# Reading the interface between a minibinder and an EAL domain protein

The starting design is a helical minibinder of 64 residues that lays its second and fourth helices against an EAL domain-containing protein from Aliivibrio.

Target sequence: MEDAYFNYQPIIYQGNIRYYEALLRFKDKSIHIEQYVKQVKCKPLFDIDVINHVLSDMKLMCKENTISINISILSLEDSDFIQYAVVNLKNKNIILEITEHDRCECLNTVSMNIVLLRRETGVRFALDDCYKNGMDMLDIPIDIIKVDRAVIFDIENDGNKLKNLENIINEVNIIYKKEIVIEGVENEKQASLLLTLGDFNQQGYFYFKPLDKNVL

Starting binder: LSAFKQEVLGDEDRQAAYLFFMKQKGVDPEGTMKEILENGKYQEVFDQFEAQFQSNRKKNFGLN

Folding the sequences together gives this model.
């Protein structure tokens, strides 16, 4: 990861920046980031390297920020990753966002390690894109559900998408009592429409594009 | 209640992990967490949960 760096995209709540998502970038713009991450052989070691980079960036920031870092679910089954996290994430302002590019072998192991990591370090957990895919992922003791931009795309022109989002909000926020982040807010119509549904965390180019670490 | 059951009763996160564990085993319990922990019907699944939870704690966290 010698040419890698991170940009930071704000998550907005009630008009204020609540935290930032760390987004992997390469100086070599020909690298397709999502493909690169999917092709990583050892996800736990990659995730440790990512966390080390972000923690280093946070030491240079002007404010005490909360940063969300994307990890593979495979890291939550890996003893080396867990031992690293206990030592290095204790009392750090970190959210670990679980992506579903990979399948774990044992969700019970992941569930137990989330509980133990939260207790030992204070980190919070977010789940990206897959809160409704199959297993009772909403029953795992995570804190935040990210609602994918595909759910939001063109919602201002499609009442069926609005109803679907209302159902997601009811299940996630009302029934399961999880926080929601709505991704992919691109324009004022979308932002205004979302405010009619409630006060939720929002992320998207309408608010901010990902920022250079030097402006945090 | 045993010491570990008291830890579960006092910690919503551990309760959520136990409830998830039971669902993964095809068990759908009824009642409050206290009632579930006191019900001998669930003792075997609880013992499995405790064994796995404590094994993960020892293996991965080393301090407990």
């Amino acid at each position: 990861m010698e040419d890698a760096y991170f940009n930071y995209q704000p998550i907005i709540y009630q008009g204020n920046i609540r935290y930032y998502e760390a987004l992997l970038r390469f100086k070599d713009k020909s690298i397709h980031i999502e493909q690169y991450v999917k092709q990583v052989k050892c996800k736990p070691l990659f995730d440790i390297d990512v966390i080390n980079h972000v923690l280093s960036d946070m030491k240079l920031m002007c404010k005490e920020n909360t940063i969300s870092i994307n990890i593979s679910i495979l890291s939550l089954e890996d003893s080396d990753f867990i031992q690293y996290a206990v030592v290095n994430l204790k009392n750090k302002n970190i959210i670990l966002e679980i992506t579903e590019h990979d399948r774990c072998e044992c969700l019970n192991t992941v569930s137990m390690n989330i509980v133990l990591l939260r207790r030992e370090t204070g980190v919070r957990f977010a789940l990206d894109d897959c809160y409704k895919n199959g297993m009772d992922m909403l029953d795992i003791p995570i804190d935040i559900i990210k609602v994918d931009r595909a759910v939001i795309f063109d919602i201002e022109n499609d009442g069926n998408k609005l109803k679907n989002l209302e159902n997601i909000i009811n299940e996630v926020n009302i029934i399961y009592k999880k926080e929601i982040v709505i991704e992919g807010v691109e324009n004022e119509k979308q932002a205004s429409l979302l405010l009619t549904l409630g006060d939720f965390n929002q992320q998207g180019y309408f608010y901010f594009k990902p920022l250079d670490k030097n402006v945090l | 209640l045993s010491a570990f059951k008291q830890e579960v009763l006092g910690d919503e996160d551990r309760q959520a992990a136990y409830l998830f564990f039971m669902k993964q085993k095809g068990v759908d319990p009824e009642g409050t967490m206290k009632e579930i922990l006191e019900n001998g019907k669930y003792q075997e699944v609880f013992d499995q949960f405790e064994a796995q939870f404590q094994s993960n704690r020892k293996k991965n966290f080393g301090l407990n």

The binder's Phe21, Phe49 and Phe53 gather around target Met112. Binder Phe20 rests against target Leu107 and Ile140, while Phe61, in a loop, lies among target Ile82, Val86, Leu116 and Leu117. Binder Asp11, Asp13 and Lys23 form salt bridges with target Arg119, Arg118 and Asp139, respectively.

Every structure and binding effect here is computed, not measured. Each mutant is built from and compared with the reference, the best design so far. Swaps are always in the binder, and every residue numbered above 64 belongs to the target.

## Mutant 1

Evaluate Asp11Ile, Asp13Glu and Gln52His together: better binder, worse binder, or equivalent?

Prediction: A far worse binder.

In the reference, the aspartates pair with target Arg119 and Arg118, and Gln52 hydrogen-bonds to Thr109. Isoleucine cannot form a salt bridge, while glutamate and histidine change the reach of the polar groups. Any of these might matter, but the mutant has no reliable bound structure to inspect.

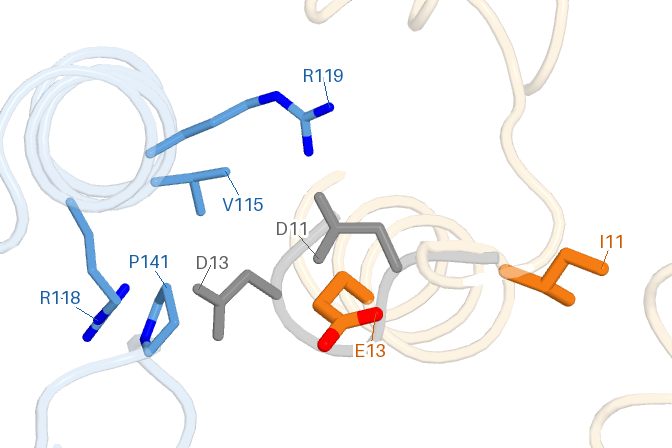
Asp13Glu and Asp11Ile, overlaid on the reference pose near target Val115, Arg118 and Arg119, with old side chains gray, new ones orange and target residues blue. Each close-up shows one of several predicted models, with close polar atoms joined by dashes; the text goes by what most predictions agree on, which may be fewer bonds.

## Mutant 2

Is Asn60Asp with Phe61Tyr likely to be harmful to binding?

Prediction: Yes, likely very harmful.

Asn60 ordinarily hydrogen-bonds to target Ser79, and Phe61 occupies a largely nonpolar patch. The mutant's placement is uncertain, but adding a charge and a hydroxyl here may be costly, since both give up water reluctantly.

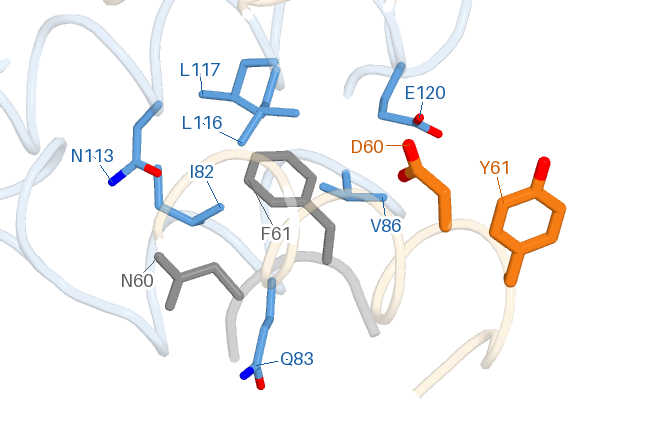
Phe61Tyr and Asn60Asp, overlaid on the reference pose near target Ile82, Val86, Leu116 and Leu117.

## Mutant 3

Does Phe20Tyr with Phe53Met make the binder–target association less stable?

Prediction: Yes, much less stable.

The ring beside target Leu107 and Ile140 acquires a hydroxyl, and the ring covering Met112, Val115 and Leu116 becomes a flexible chain. Either could loosen the packing, although no dependable pose emerges to show how.

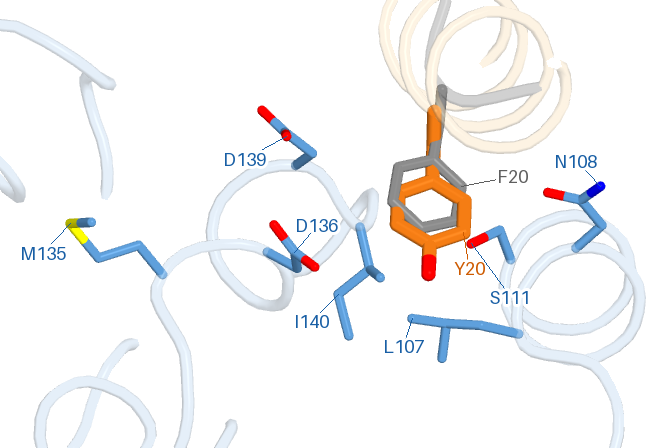
Phe20Tyr beside target Leu107, Asp136, Asp139 and Ile140.

## Mutant 4

Which direction does binding move with Asp11Ser and Arg57Gly?

Prediction: Sharply downward.

Serine removes the charge that pairs with target Arg119, and glycine removes the side chain lying on Leu116. Glycine may also weaken the fourth helix. With the new contacts unresolved, these remain inferences.

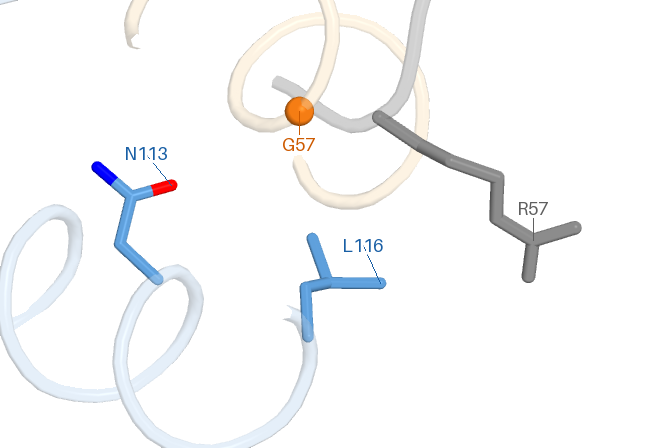
Arg57Gly, overlaid on the reference pose beside target Asn113 and Leu116.

## Mutant 5

If Phe53Ile and Phe61Leu went into the binder, would the complex be more or less stable?

Prediction: Far less stable.

Both reference rings touch target Leu116 and its nonpolar neighbours. Their replacements are hydrophobic too, yet the mutant finds no convincing position. This suggests that size or flat aromatic shape matters at one site or both.

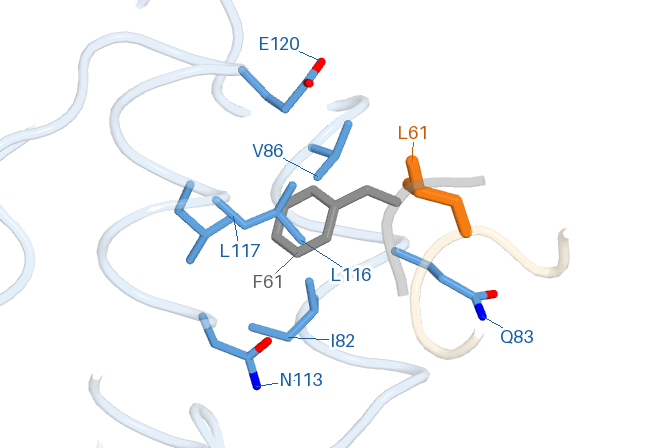
Phe61Leu among target Ile82, Val86, Leu116 and Leu117.

## Mutant 6

Evaluate Phe21Thr with Lys23Arg: better binder, worse binder, or equivalent?

Prediction: A much worse binder.

Arginine retains the charge that Lys23 offers target Asp139, whereas threonine is small and unlikely to cover Asn108 and Met112 as Phe21 does. Losing the ring is a plausible cause, but the swaps are not separated and the new pose is unreliable.

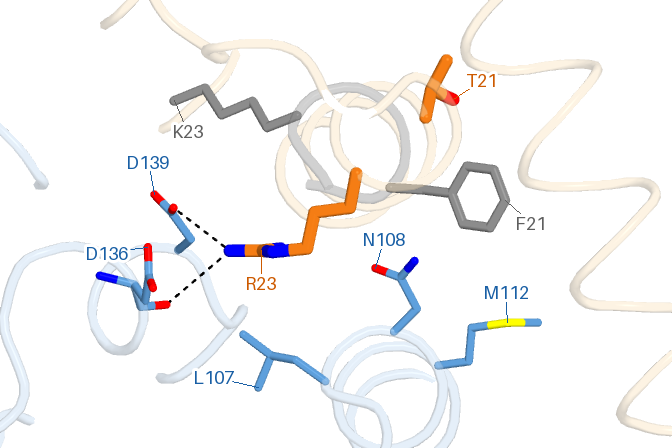
Lys23Arg and Phe21Thr near target Asn108, Met112 and Asp139.

## Mutant 7

Is Asp28Lys likely to be harmful to binding?

Prediction: No, likely beneficial.

This loop position makes no lasting contact with the target as either residue. Elsewhere, Asp13 and Lys23 lose their packing against Arg118 and Asp139 but keep their salt bridges. The contacts do not explain the gain, which might reflect longer-range electrostatics. Lys28 is carried into the new reference.

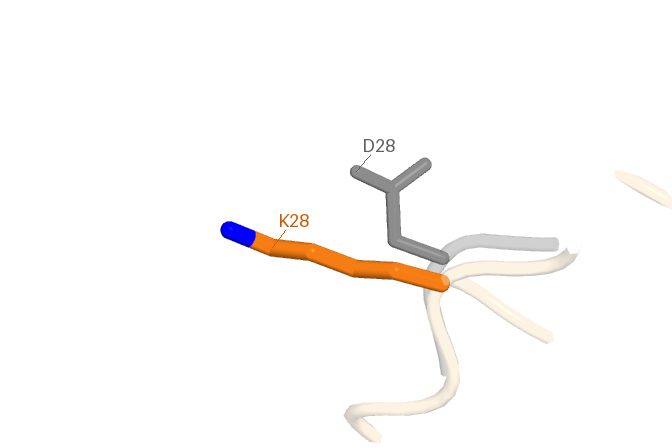
Asp28Lys, with no target residue near enough to draw.

## Mutant 8

Do Phe20Leu, Lys23His and Phe53Trp make the association less stable?

Prediction: Yes, far less stable.

Leucine offers less surface to target Leu107 and Ile140, mostly neutral histidine is a poor substitute in the Asp139 salt bridge, and tryptophan may crowd Met112, Val115 and Leu116. No trustworthy structure distinguishes these possibilities.

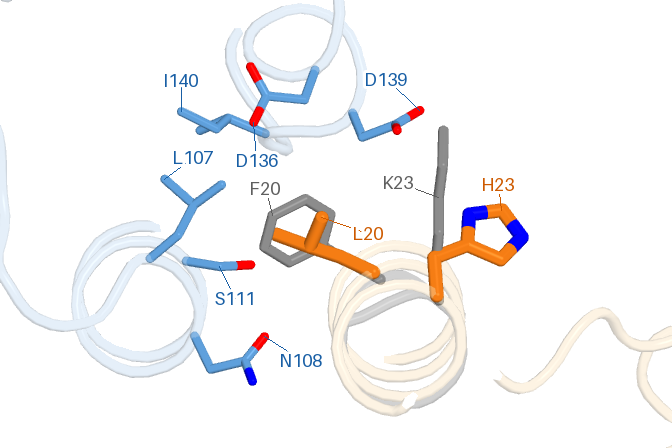
Phe20Leu and Lys23His near target Leu107, Asp139 and Ile140.

## Mutant 9

Which direction does binding move with Asp13Ser?

Prediction: Steeply downward.

Asp13, in the second helix, pairs with target Arg118 and rests against Val115 and Pro141. Serine only grazes them. Ala16 gains contact with Pro141 and Asn60 a backbone hydrogen bond with Gln83, but Phe20, Asn60 and Phe61 each lose some packing. In this setting, the gains seem not to repay the lost salt bridge and fit.

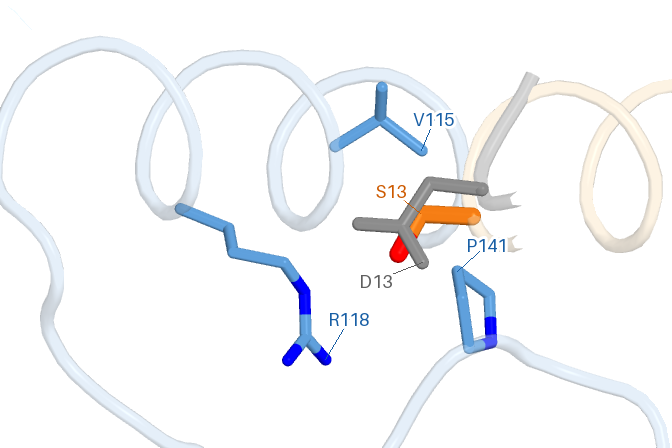
Asp13Ser beside target Val115, Arg118 and Pro141.

## Mutant 10

If Phe20Ile and Phe61Ala went into the binder, would the complex be more or less stable?

Prediction: Much less stable.

Alanine cannot fill Phe61's place among target Ile82, Val86 and Leu117, and branched isoleucine is unlikely to match Phe20's spread over Leu107, Asp139 and Ile140. Lost packing is a reasonable reading, though the mutant cannot be placed with confidence.

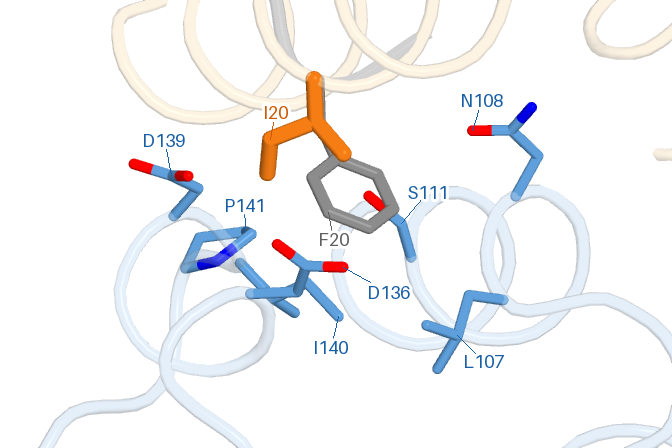
Phe20Ile, overlaid on the reference pose near target Leu107, Asp139 and Ile140.

## Mutant 11

Evaluate Asp13Ser with Arg14Ala: better binder, worse binder, or equivalent?

Prediction: A better binder.

Arg14 holds a positive charge close to target Arg119. Alanine only brushes that residue, and binder Glu7 now forms a salt bridge with it. Ser13 replaces the salt bridge to Arg118 with a hydrogen bond, and Ala16 meets Pro141, while Phe20 and Gln24 lose some packing.

Mutant 9 differs only in keeping Arg14, so Arg14Ala makes the difference when Ser13 is present, probably by relieving repulsion. Both swaps join the reference.

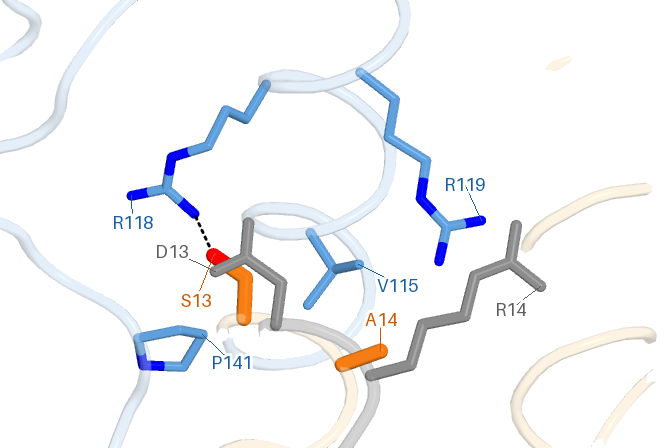
Asp13Ser and Arg14Ala beside target Val115, Arg118 and Arg119.

## Mutant 12

Are Glu7Ile, Ala17Met and Phe53Gln likely to be harmful to binding?

Prediction: Yes, likely severely harmful.

Isoleucine cannot keep Glu7's salt bridge to target Arg119. Methionine adds bulk where Ala17 skims Ser111 and Val115, and glutamine brings a polar amide to Phe53's hydrophobic site. Each could contribute, and the bound arrangement is unresolved.

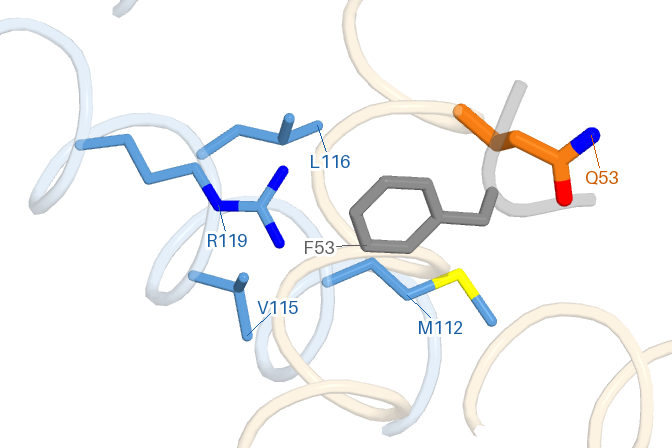
Phe53Gln, overlaid on the reference pose near target Met112, Val115 and Leu116.

## Mutant 13

Do Lys23Tyr, Arg57Ser and Phe61Trp make the association less stable?

Prediction: Yes, much less stable.

These swaps remove the charge facing target Asp139, shorten the side chain on Leu116, and enlarge the ring beside Ile82 and Val86. Without a reliable pose, lost contacts and overcrowding are both possible explanations.

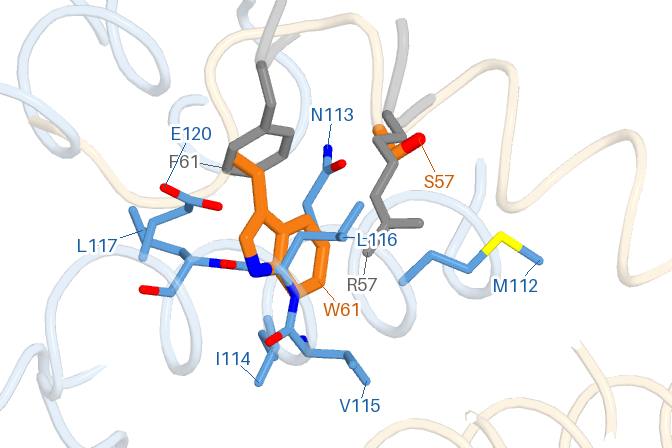
Phe61Trp and Arg57Ser, overlaid on the reference pose near target Leu116, Leu117 and Glu120.

## Mutant 14

Which direction does binding move with Glu7Met and Ser13Asp?

Prediction: Downward.

Asp13 restores the salt bridge to target Arg118. Met7, in the first helix, still lies against Arg119 but cannot pair with its charge, and Ala16 loses Pro141. The Glu7 salt bridge may be worth more than the one regained, though the paired swaps leave that open.

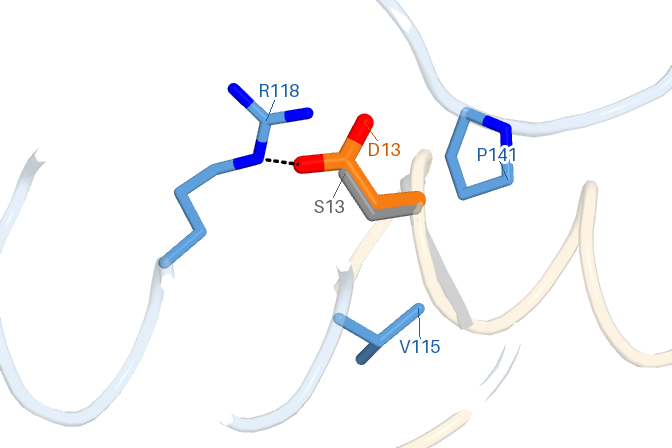
Ser13Asp beside target Val115, Arg118 and Pro141.

## Mutant 15

If Asn56Tyr went into the binder, would the complex be more or less stable?

Prediction: Far less stable.

Asn56, in the fourth helix, scarcely reaches the target. Tyrosine hydrogen-bonds to Thr109 and presses against both Thr109 and Met112. These added contacts do not explain the loss, though the large, rigid ring may be awkward to accommodate.

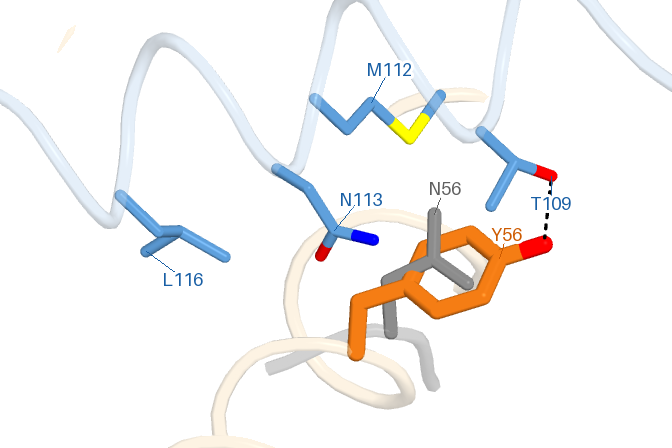
Asn56Tyr beside target Thr109, Met112 and Asn113.

## Mutant 16

Evaluate Ala3Glu, Ala14Leu and Asn56Leu: better binder, worse binder, or equivalent?

Prediction: Roughly equivalent.

Position 3 has no steady target contact before or after. Leu14 settles against target Val115 and Leu56 against Thr109 and Met112, where their predecessors hardly reach. Gln24 regains Asn108, but Ser13 loses Val115 and Ala16 loses Pro141. Gains and losses may cancel, and the reference stays unchanged.

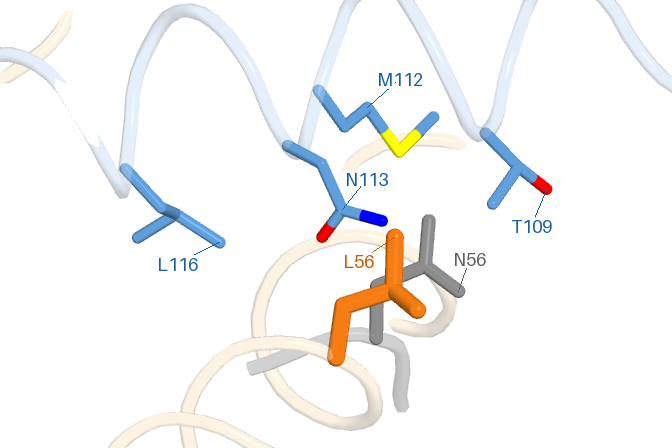
Asn56Leu beside target Thr109, Met112 and Asn113.

## Mutant 17

Are Ala16Gln, Gln24Ser and Asn56Leu likely to be harmful to binding?

Prediction: No, likely beneficial.

Gln16 keeps alanine's contact with target Pro141 and reaches far enough to hydrogen-bond to Lys178. Ser24 hydrogen-bonds to Asn108, which the longer glutamine only grazes. Leu56 again covers Thr109 and Met112. Each contact suits its partner, but no mutant isolates any of these swaps. All three are carried forward.

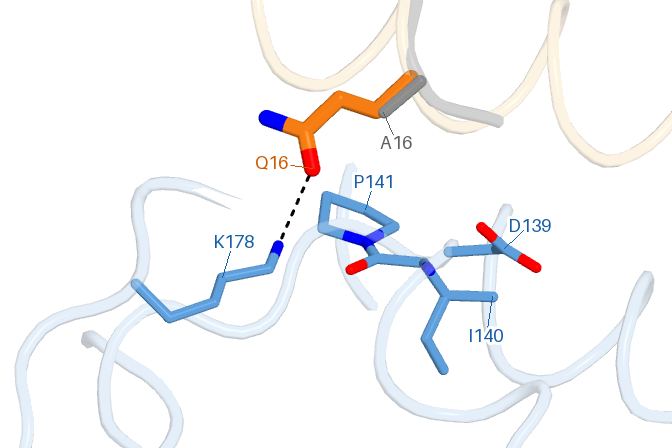
Ala16Gln near target Asp139, Pro141 and Lys178.

## The resulting design

Mutant 17 is the best design overall, with a confidently modelled interface and far better predicted binding than the start. It carries Asp13Ser, Arg14Ala, Ala16Gln, Gln24Ser, Asp28Lys and Asn56Leu.

Final binder: LSAFKQEVLGDESAQQAYLFFMKSKGVKPEGTMKEILENGKYQEVFDQFEAQFQSLRKKNFGLN

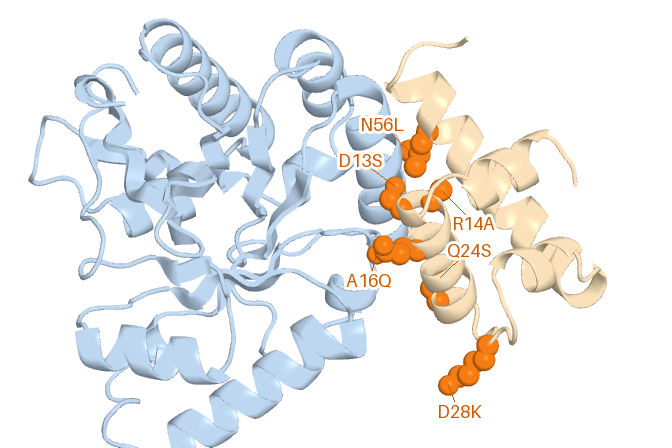
The whole final complex, with the target pale blue, the binder pale orange and side chains that differ from the start as orange spheres.

## What does this target want from a binder?

The predictions favor an aromatic core: binder Phe20 against target Leu107 and Ile140, Phe21, Phe49 and Phe53 around Met112, and Phe61 among Ile82, Val86, Leu116 and Leu117. Every mutant replacing Phe20, Phe21, Phe53 or Phe61 fares far worse, whether the newcomer is smaller, larger or more polar. Those mutants all carry several swaps, however, and Phe49 is untested.

Around that core, they favor complementary charges, with Glu7 and Asp11 facing target Arg119 and Lys23 facing Asp139. Position 14 appears better uncharged. Serine at 13 is favored only alongside Arg14Ala, and in the final design it rests against Arg118 and Pro141. The favored design also has hydrogen-bonding side chains at 16 and 24, leucine at 56, and lysine at 28, whose benefit has no direct contact to explain it.

The predictions argue against reshaping the phenylalanines, placing tyrosine at 56, or leaving arginine at 14 beside target Arg119 once Asp13 is gone.